# Mutations in a nanobody against RutF

The target is FMN reductase (NADH) RutF.

Target sequence: MVETTDFRNGMSLLTGAVNVITTAGETGRFGFTASAVCSVTDDPPTLLVCMNRSSSSHAHFKENGILTVNVLGSQHQNVSQAFASKISMEERFDHGKWITLVTGSPVLQDALVSFDCKIRQMNDVGTHTIFYCEVEAIQMNQNDELHGLIYFNRAYHHVGKLRL

Starting nanobody, numbered sequentially rather than by an antibody scheme: ELQLVESGGGLVQAGGSLTVSCAASGDLFDVILMGWSRQAPGKERELVAEIDYYGKTKYADTVKGRFTISRDNAKNTLYLQMNSLKPEDTAMYYCAALEHRGGEFYAHWGQGTQVTVSG

Structure prediction before any mutation:
């Protein structure tokens, strides 16, 4: 039997990008900060997102059936913290500049990349839901000096991406 | 849920020193970043100092060299030692903690402690 603290220690070493996951519907825009995103397959283009069912936004993601994965750069630590905070959604979206692509879900204009998705399937596992998301559109940042915002070993890191 | 309670604020004369503390209601096991922010009347809240789980620090330019942030994980407590205080340092000081657990990030804030620098 695995102790909870051992599991958490192990997971702290699983390097992850920091993302803001967003949705929109009749009742407004919603979003949260997460690292639990993974590519599933490229045929069709599919990713997954894990979300805590206790989040006040969870029902909105299920009902809206769309989401965007906005991959954050080093310049987005303020956005990351806003979408992790217990502030109003209006206040969260005041951080960053937001557009839409094809689903209507909010897209962070200067994210490293944004994956605009439809939720095709979902499974509950313990406290979380896994959303399986087919990618409908992608916006990539064209800036040639991008740095990723990374979580590893209980700290933020910035990872430089230099071509050549 | 993790709760943060600040203490140690008060009235101090310019040039003086003060330490503010932040006690956490639980362990800091999943807390990757802690920090102090401040808000003066009529001004936006600004970051003062941050410290990560391993003790790496970052300071606002306005306090660099005068303030020292520290974190005692064994006591679940964050500190801010403020030296050479100026009237411009007068503000409500808020403790913050950022958790990463279950693939999500959660920010927690305290209710603040007032620091007033006179003279």
């Amino acid at each position: 039997m695995v102790e909870t603290t051992d599991f958490r220690n192990g997971m702290s070493l699983l390097t992850g990008a920091v993302n803001v996951i967003t949705t929109a519907g009749e009742t407004g825009r919603f979003g949260f900060t997460a690292s639990a995103v993974c590519s599933v397959t490229d045929d069709p283009p599919t990713l997954l997102v894990c979300m805590n069912r206790s989040s006040s936004s969870h029902a909105h993601f299920k009902e809206n059936g769309i989401l965007t994965v906005n991959v954050l750069g080093s310049q987005h630590q303020n956005v990351s913290q806003a979408f992790a905070s217990k502030i109003s959604m209006e206040e969260r979206f005041d951080h960053g500049k937001w557009i839409t692509l094809v689903t209507g879900s909010p897209v962070l204009q200067d994210a490293l990349v944004s994956f605009d998705c439809k939720i095709r399937q979902m499974n509950d596992v313990g406290t979380h839901t896994i959303f399986y998301c087919e990618v409908e559109a992608i916006q990539m940042n064209q800036n040639d000096e991008l740095h990723g915002l990374i979580y590893f070993n209980r700290a933020y890191h910035h990872v430089g991406k230099l071509r050549l | 849920e993790l709760q943060l309670v600040e203490s140690g604020g008060g009235l101090v004369q310019a040039g003086g020193s003060l330490t503010v503390s932040c006690a956490a209601s639980g362990d800091l096991f999943d807390v990757i970043l802690m920090g102090w922010s401040r808000q003066a009347p009529g001004k936006e809240r600004e970051l003062v100092a941050e410290i990560d789980y391993y003790g790496k620090t970052k300071y606002a330019d306005t306090v660099k060299g005068r303030f020292t942030i520290s974190r005692d994980n064994a006591k679940n407590t964050l500190y801010l030692q403020m030296n050479s205080l100026k009237p411009e340092d007068t503000a409500m000081y808020y403790c913050a903690a950022l958790e990463h657990r279950g693939g999500e990030f959660y920010a927690h804030w305290g209710q603040g402690t007032q620091v007033t620098v006179s003279g």

Every structure and binding outcome here comes from prediction rather than measurement.

## I32R/Y54L/A107M

What consequence does I32R/Y54L/A107M have for binding?

Predicted binding becomes weaker, so the starting design remains the parent sequence. In CDR1, Arg32 loses isoleucine's contact with target Tyr151 and brings a positive charge near target Arg154. In CDR2, Leu54 gives up tyrosine's hydrogen bonds to target Asn153. In CDR3, Met107 keeps the backbone bond to target Ala84 and reaches Gln81. The first two mutations look costly, though their effects cannot be separated.

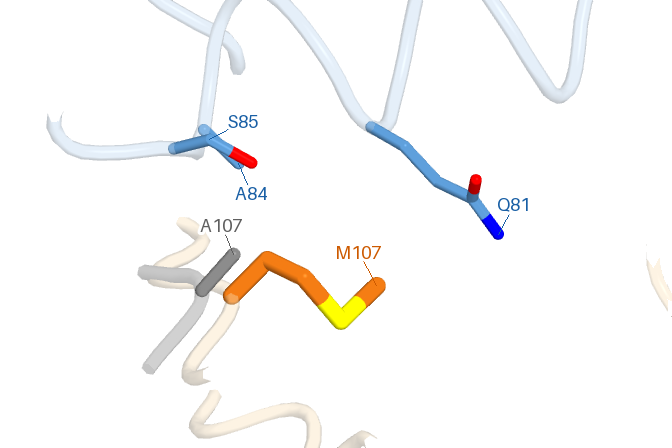
A107M beside target Gln81, Ala84 and Ser85, with the old side chain gray, the new one orange and target residues blue. Only one of the repeated predictions is pictured each time, with dashes for its possible hydrogen bonds; only those that persist from model to model count as bonds in the text.

## G102N

Does G102N impair binding to the target?

No; predicted binding is left intact, and the parent sequence keeps its glycine. The backbone of Gly102, in CDR3, hydrogen-bonds to target His128. Asparagine rests against that histidine instead, while binder Glu104 picks up a hydrogen bond to it, apparently an even exchange.

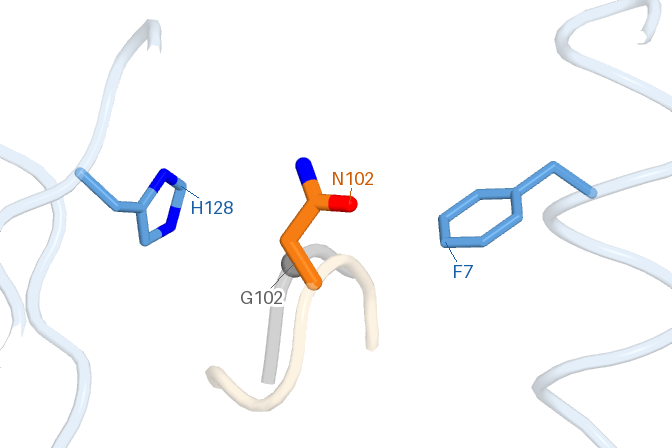
G102N with target Phe7 and His128.

## F29S/I32F/L98W

Does binding get worse or better with F29S/I32F/L98W?

Better, the prediction says, and this mutant becomes the parent sequence. In CDR1, Phe32 keeps isoleucine's contacts with target Tyr151 and Arg154 and adds Tyr156. Ser29 retains a backbone bond to target Arg154 but loses the packing against Thr5, Arg8 and Asn9. In CDR3, position 98 moves from target Tyr156 to Gln81. Binder Asp27 also gains a salt bridge to target Arg8, and binder Glu50 a hydrogen bond to target Gln81. A ring among the target's tyrosines plausibly helps, but no mutation is isolated here.

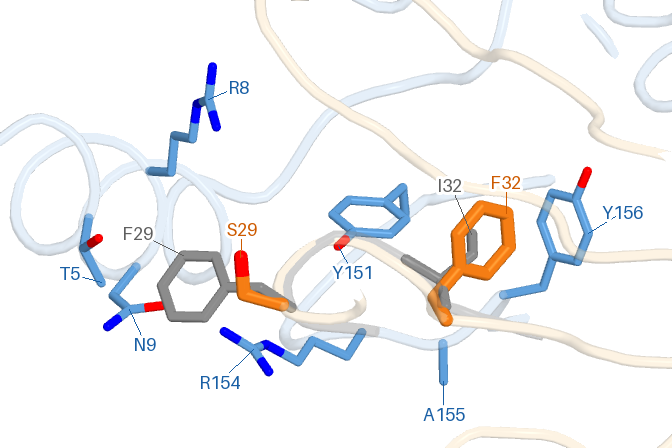
I32F and F29S with target Thr5, Arg8, Asn9, Tyr151, Arg154 and Tyr156.

## F32R/L33D/F105L

Is F32R/L33D/F105L something I'd regret ordering?

Probably; predicted binding gets far worse. In the parent sequence, Phe32 and Leu33 of CDR1 both touch target Tyr156, while Phe105 of CDR3 sits against target Val18, Thr33, Ala34 and Tyr151. The mutant cannot be placed reliably on the target, so its contacts are unknown. Adding charges and removing rings presumably spoils this hydrophobic packing.

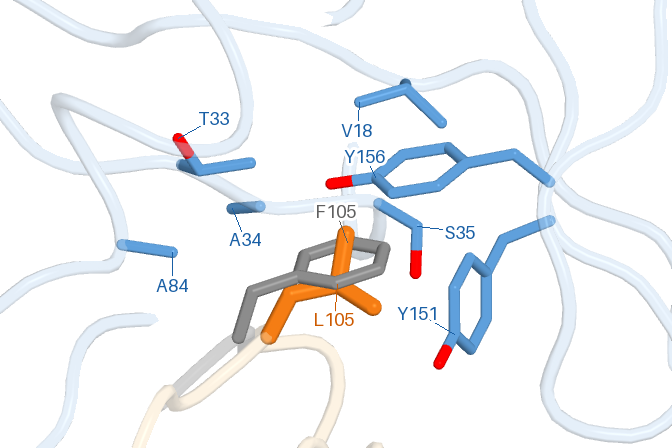
F105L with target Val18, Thr33, Ala34 and Tyr151.

## Y54E

Can Y54E be regarded as beneficial for engaging the target?

No, it is predicted to be detrimental. Tyr54 in CDR2 hydrogen-bonds to the side chain and backbone of target Asn153 and lies against Asn153 and Ala155. Glutamate only grazes Asn153. Leucine did the same, suggesting that this target loop suits tyrosine's combination of ring and hydroxyl.

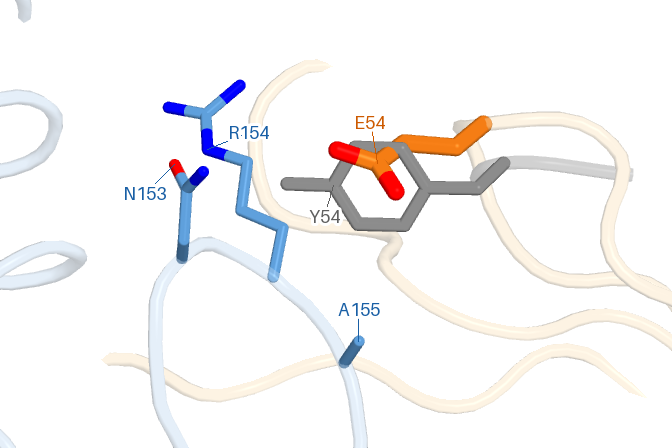
Y54E with target Asn153, Arg154 and Ala155.

## D30W/R101W/F105R

Does D30W/R101W/F105R reduce how well the binder holds on?

Yes, the predicted hold is greatly reduced, and no dependable bound arrangement emerges. D30W removes a CDR1 salt bridge to target Arg8, while R101W removes a positive CDR3 charge near that same arginine. F105R puts a charge where a ring met target Val18 and Tyr151. That is a likely source of harm, though the tryptophans may contribute.

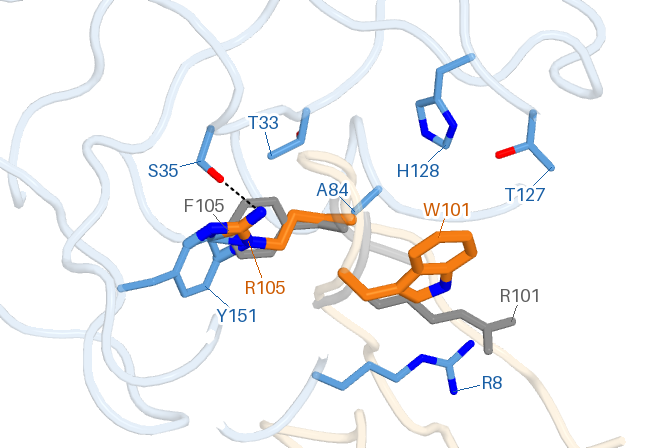
F105R and R101W with target Arg8, Thr33, His128 and Tyr151.

## W98F

What does W98F do to binding?

Essentially nothing; predicted binding is unchanged, and Trp98 stays. Either ring at this CDR3 position leans on target Gln81, so tryptophan's extra bulk seems unnecessary. The salt bridge from binder Asp27 to target Arg8 disappears without evident cost.

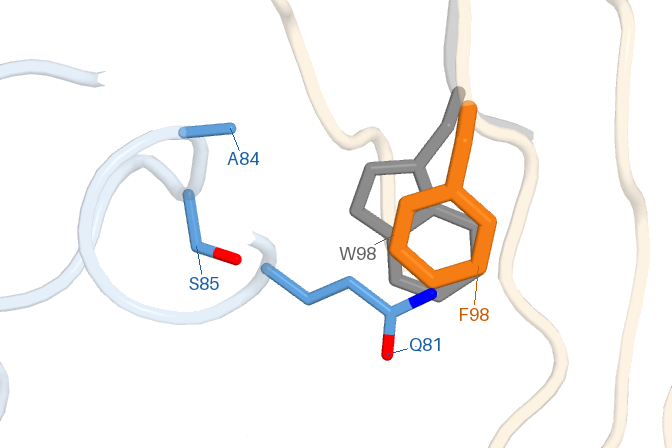
W98F with target Gln81, Ala84 and Ser85.

## F32A

Does F32A impair binding?

Yes, modelled binding is impaired. The binder's Phe32 spans target Tyr151, Arg154 and Tyr156, whereas alanine reaches only Tyr151. Binder Phe105 picks up contact with target Tyr156, but that apparently cannot make up for the missing CDR1 ring.

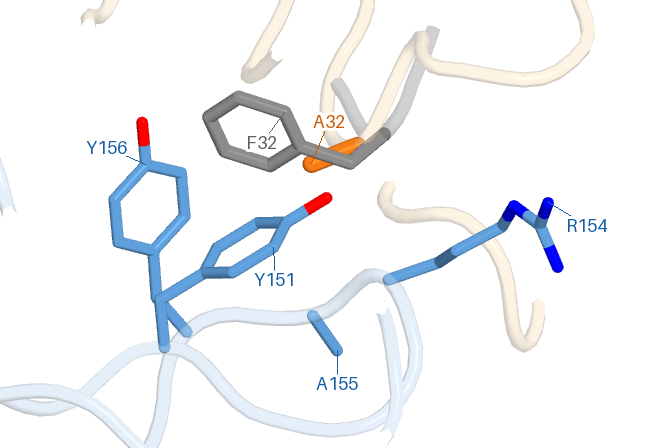
F32A with target Tyr151, Arg154 and Tyr156.

## F32Q

Is binding worse or better with F32Q?

Worse, by prediction. Glutamine is long enough to touch target Tyr151 and Arg154, but loses Tyr156. A flexible, polar side chain seems a poor substitute for a flat aromatic face at this CDR1 position.

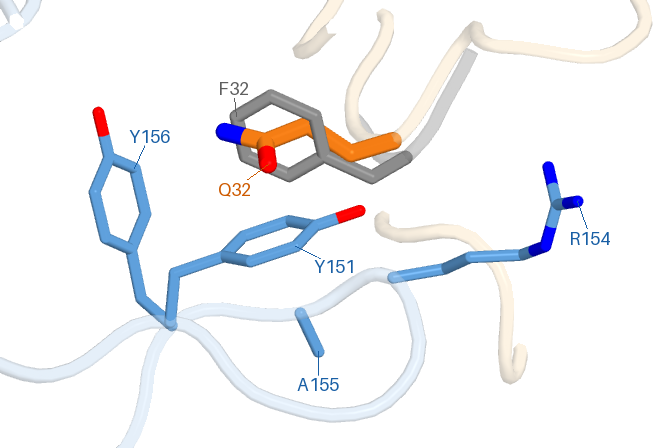
F32Q with target Tyr151, Arg154 and Tyr156.

## E50W

Would I regret ordering E50W?

Probably; binding is expected to get worse. Glu50 in CDR2 hydrogen-bonds to Gln77 and Gln81 on a target helix, and tryptophan scarcely meets either. Glutamine amides can donate hydrogen bonds to a carboxylate, which may explain why a bulky ring serves less well.

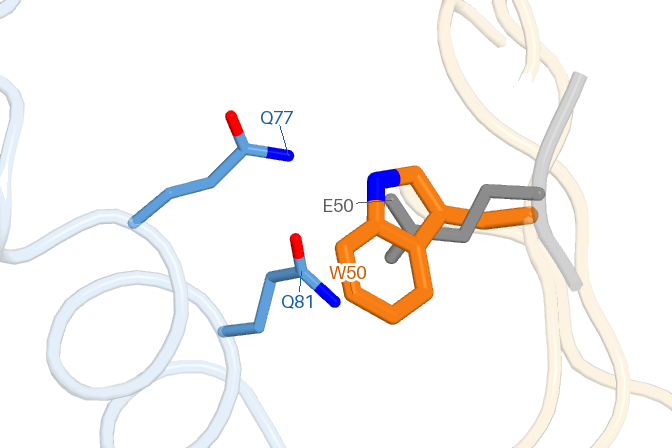
E50W with target Gln77 and Gln81.

## D30E/E50D/G103E

Is D30E/E50D/G103E beneficial for engagement of the target?

No, it is computed to be strongly detrimental. In CDR1, Glu30 touches target Arg8 without aspartate's salt bridge, and binder Asp27 loses its bridge too. The shorter Asp50 in CDR2 bonds to target Gln77 but misses Gln81. In CDR3, Gly103 pairs its backbone with those of target Ser35 and Ala36; glutamate adds bonding to Ser35 but loses the pairing with Ala36. Any of these losses could matter, and keeping a charge evidently need not preserve its contacts.

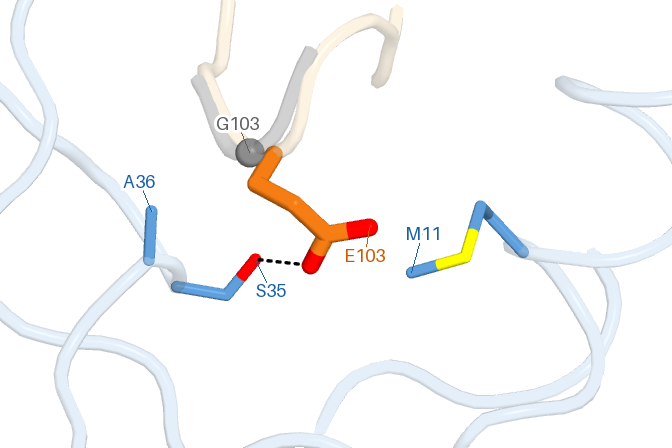
G103E with target Met11, Ser35 and Ala36.

## W98Q/G102T/A107Y

Does W98Q/G102T/A107Y loosen the binder's hold?

No, the predicted hold is about the same, and these CDR3 mutations are not carried forward. Gln98 trades packing on target Gln81 for a hydrogen bond to Tyr156. Thr102 loses the backbone bond to target His128, while Tyr107 extends the packing from target Ser85 to Gln81 and Ala84. Binder Glu50 loses its hydrogen bonds, and binder Tyr54 its bond to the backbone of target Asn153. Gains and losses may cancel.

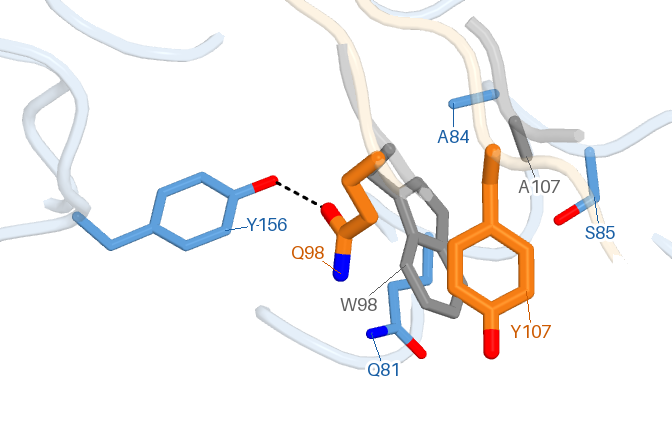
A107Y and W98Q with target Gln81, Ala84, Ser85 and Tyr156.

## F105N

How does F105N affect binding?

Predicted binding becomes much weaker. Asparagine keeps the backbone bond to target Thr33 and even hydrogen-bonds to Tyr151, but loses phenylalanine's contacts with Val18 and Ala34. Because this CDR3 mutation stands alone, it suggests that covering those nonpolar residues matters far more than adding a polar bond.

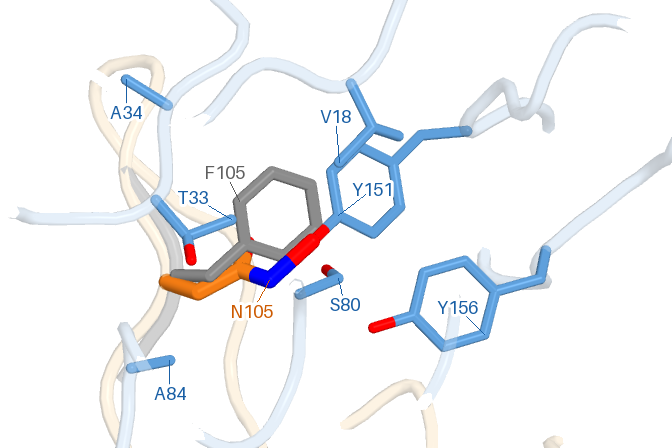
F105N with target Val18, Thr33, Ala34 and Tyr151.

## G102R

Is binding impaired by G102R?

Yes, it is predicted to suffer. Arginine in CDR3 replaces glycine's backbone bond to target His128 with packing and hydrogen-bonds to Thr127, but it also approaches target Arg8. Since uncharged asparagine is tolerated here, charge repulsion is a likelier cause than the loss of glycine itself.

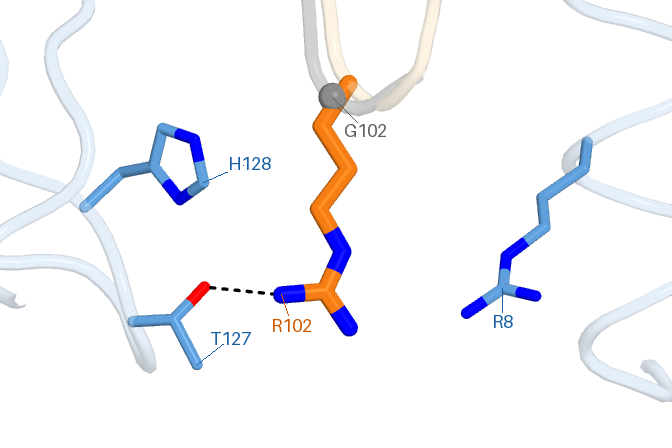
G102R with target Arg8, Thr127 and His128.

## F32Y/G102L/A107S

Does F32Y/G102L/A107S make binding worse or better?

Most likely worse, according to the prediction. Tyr32 in CDR1 keeps the ring's contacts and adds a hydrogen bond to target Tyr156. In CDR3, Leu102 exchanges the backbone bond to target His128 for packing against Phe7 and His128. Ser107 loses contact with target Ser85 but adds bonds to the backbone of Ala84 and Lys86. Binder Glu104 slips off the target's Phe32. These mixed changes do not clearly explain the decline.

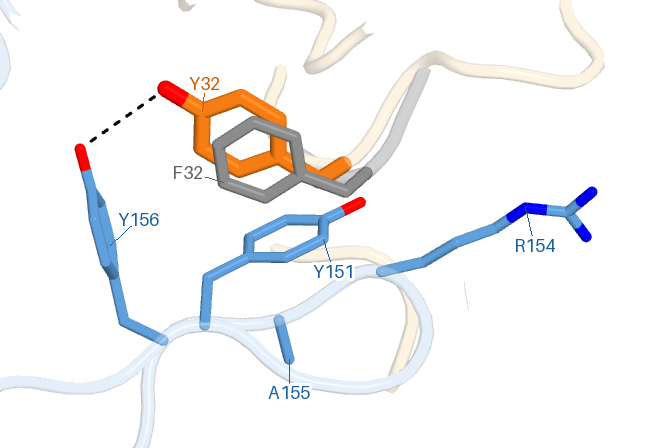
F32Y with target Tyr151, Arg154 and Tyr156.

## W98L/E104V/F105Q

Binding-wise, would I regret ordering W98L/E104V/F105Q?

Probably; computed binding gets far worse, with no trustworthy placement of the binder. These CDR3 mutations remove the Trp98 ring from target Gln81 and the Phe105 ring from target Val18 and Ala34. They also remove Glu104, which lies along target Phe32, Met51 and Asn52 and hydrogen-bonds to His128 and the Asn52 backbone. Judging by F105N, a polar residue at 105 could account for much of the drop.

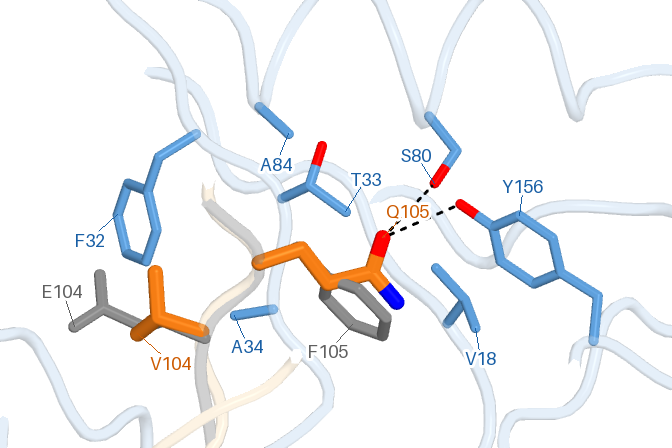
F105Q and E104V with target Val18, Phe32, Thr33 and Ala34.

## S29L

Can S29L be considered beneficial for binding?

Yes, it is predicted to be beneficial, and it joins the parent sequence. Leu29 in CDR1 keeps serine's backbone bond to target Arg154 and adds packing against the helical residues Thr5 and Arg8, which the starting phenylalanine also touched. Binder Arg101 now rests on target Arg8 too. Leucine probably helps by covering the nonpolar parts of these target side chains.

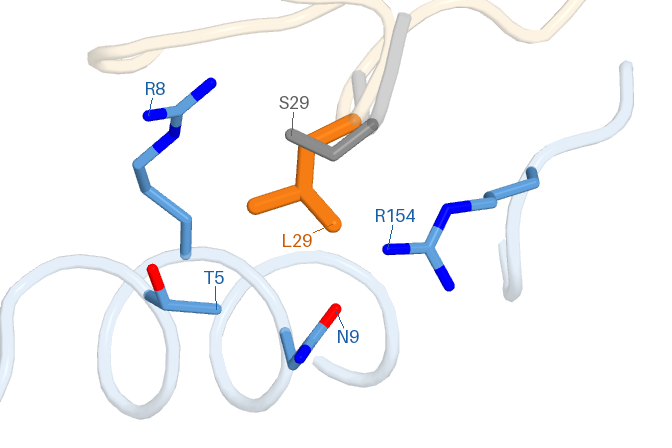
S29L with target Thr5, Arg8, Asn9 and Arg154.

## D27Q/E50S/K58N

Does D27Q/E50S/K58N reduce the binder's hold on the target?

Yes, the modelled hold is sharply reduced. Gln27 in CDR1 loses the salt bridge to target Arg8. In CDR2, Ser50 loses the hydrogen bonds to target Gln77 and Gln81, and Asn58 loses lysine's faint contact with Gln77. The bridge and the bonds have each vanished in other mutants without net cost, so the harm may come from losing them together with nothing in return.

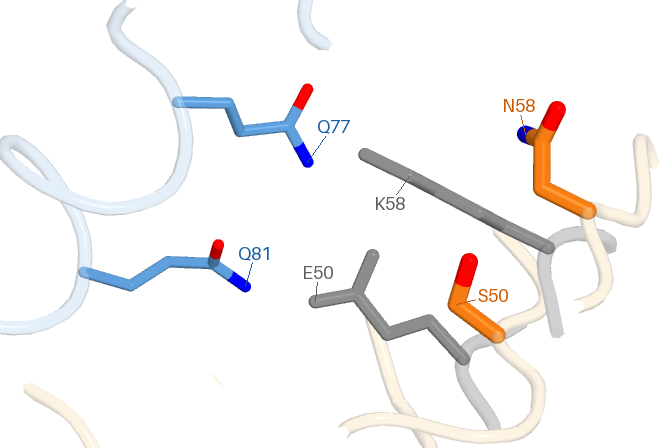
E50S and K58N with target Gln77 and Gln81.

## F29L/I32F/L98W

The best design overall combines F29S/I32F/L98W with the later S29L, a net change of F29L/I32F/L98W. It is predicted to bind far better than the start, with a confidently modelled interface.

Final sequence: ELQLVESGGGLVQAGGSLTVSCAASGDLLDVFLMGWSRQAPGKERELVAEIDYYGKTKYADTVKGRFTISRDNAKNTLYLQMNSLKPEDTAMYYCAAWEHRGGEFYAHWGQGTQVTVSG

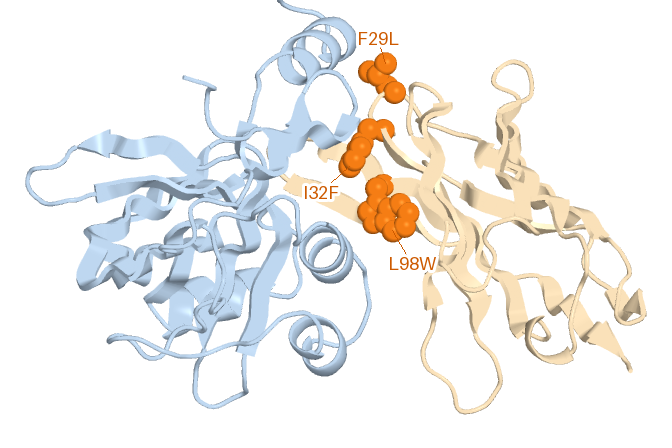
The whole final complex, with the target pale blue, the binder pale orange and the side chains of F29L/I32F/L98W as orange spheres.

So what does RutF want from a binder?

The predictions favor phenylalanine at binder position 105, against target Val18, Ala34 and Tyr151, and at position 32, across target Tyr151, Arg154 and Tyr156. They also favor binder Tyr54 at the target's Asn153 loop, a hydrophobic Leu29 against target Thr5 and Arg8, and Glu50 facing target Gln77 and Gln81. Less directly, combined mutants support keeping binder Asp27 and Asp30 near target Arg8, along with Gly103 and Glu104 in CDR3. Position 98 accepts tryptophan or phenylalanine, and 102 glycine or asparagine.

The predictions argue against small or polar replacements for the rings at 32 and 105, a positive charge at 102, and trading away Tyr54 or Glu50. An added hydrogen bond is not expected to repay the loss of the hydrophobic packing at 105.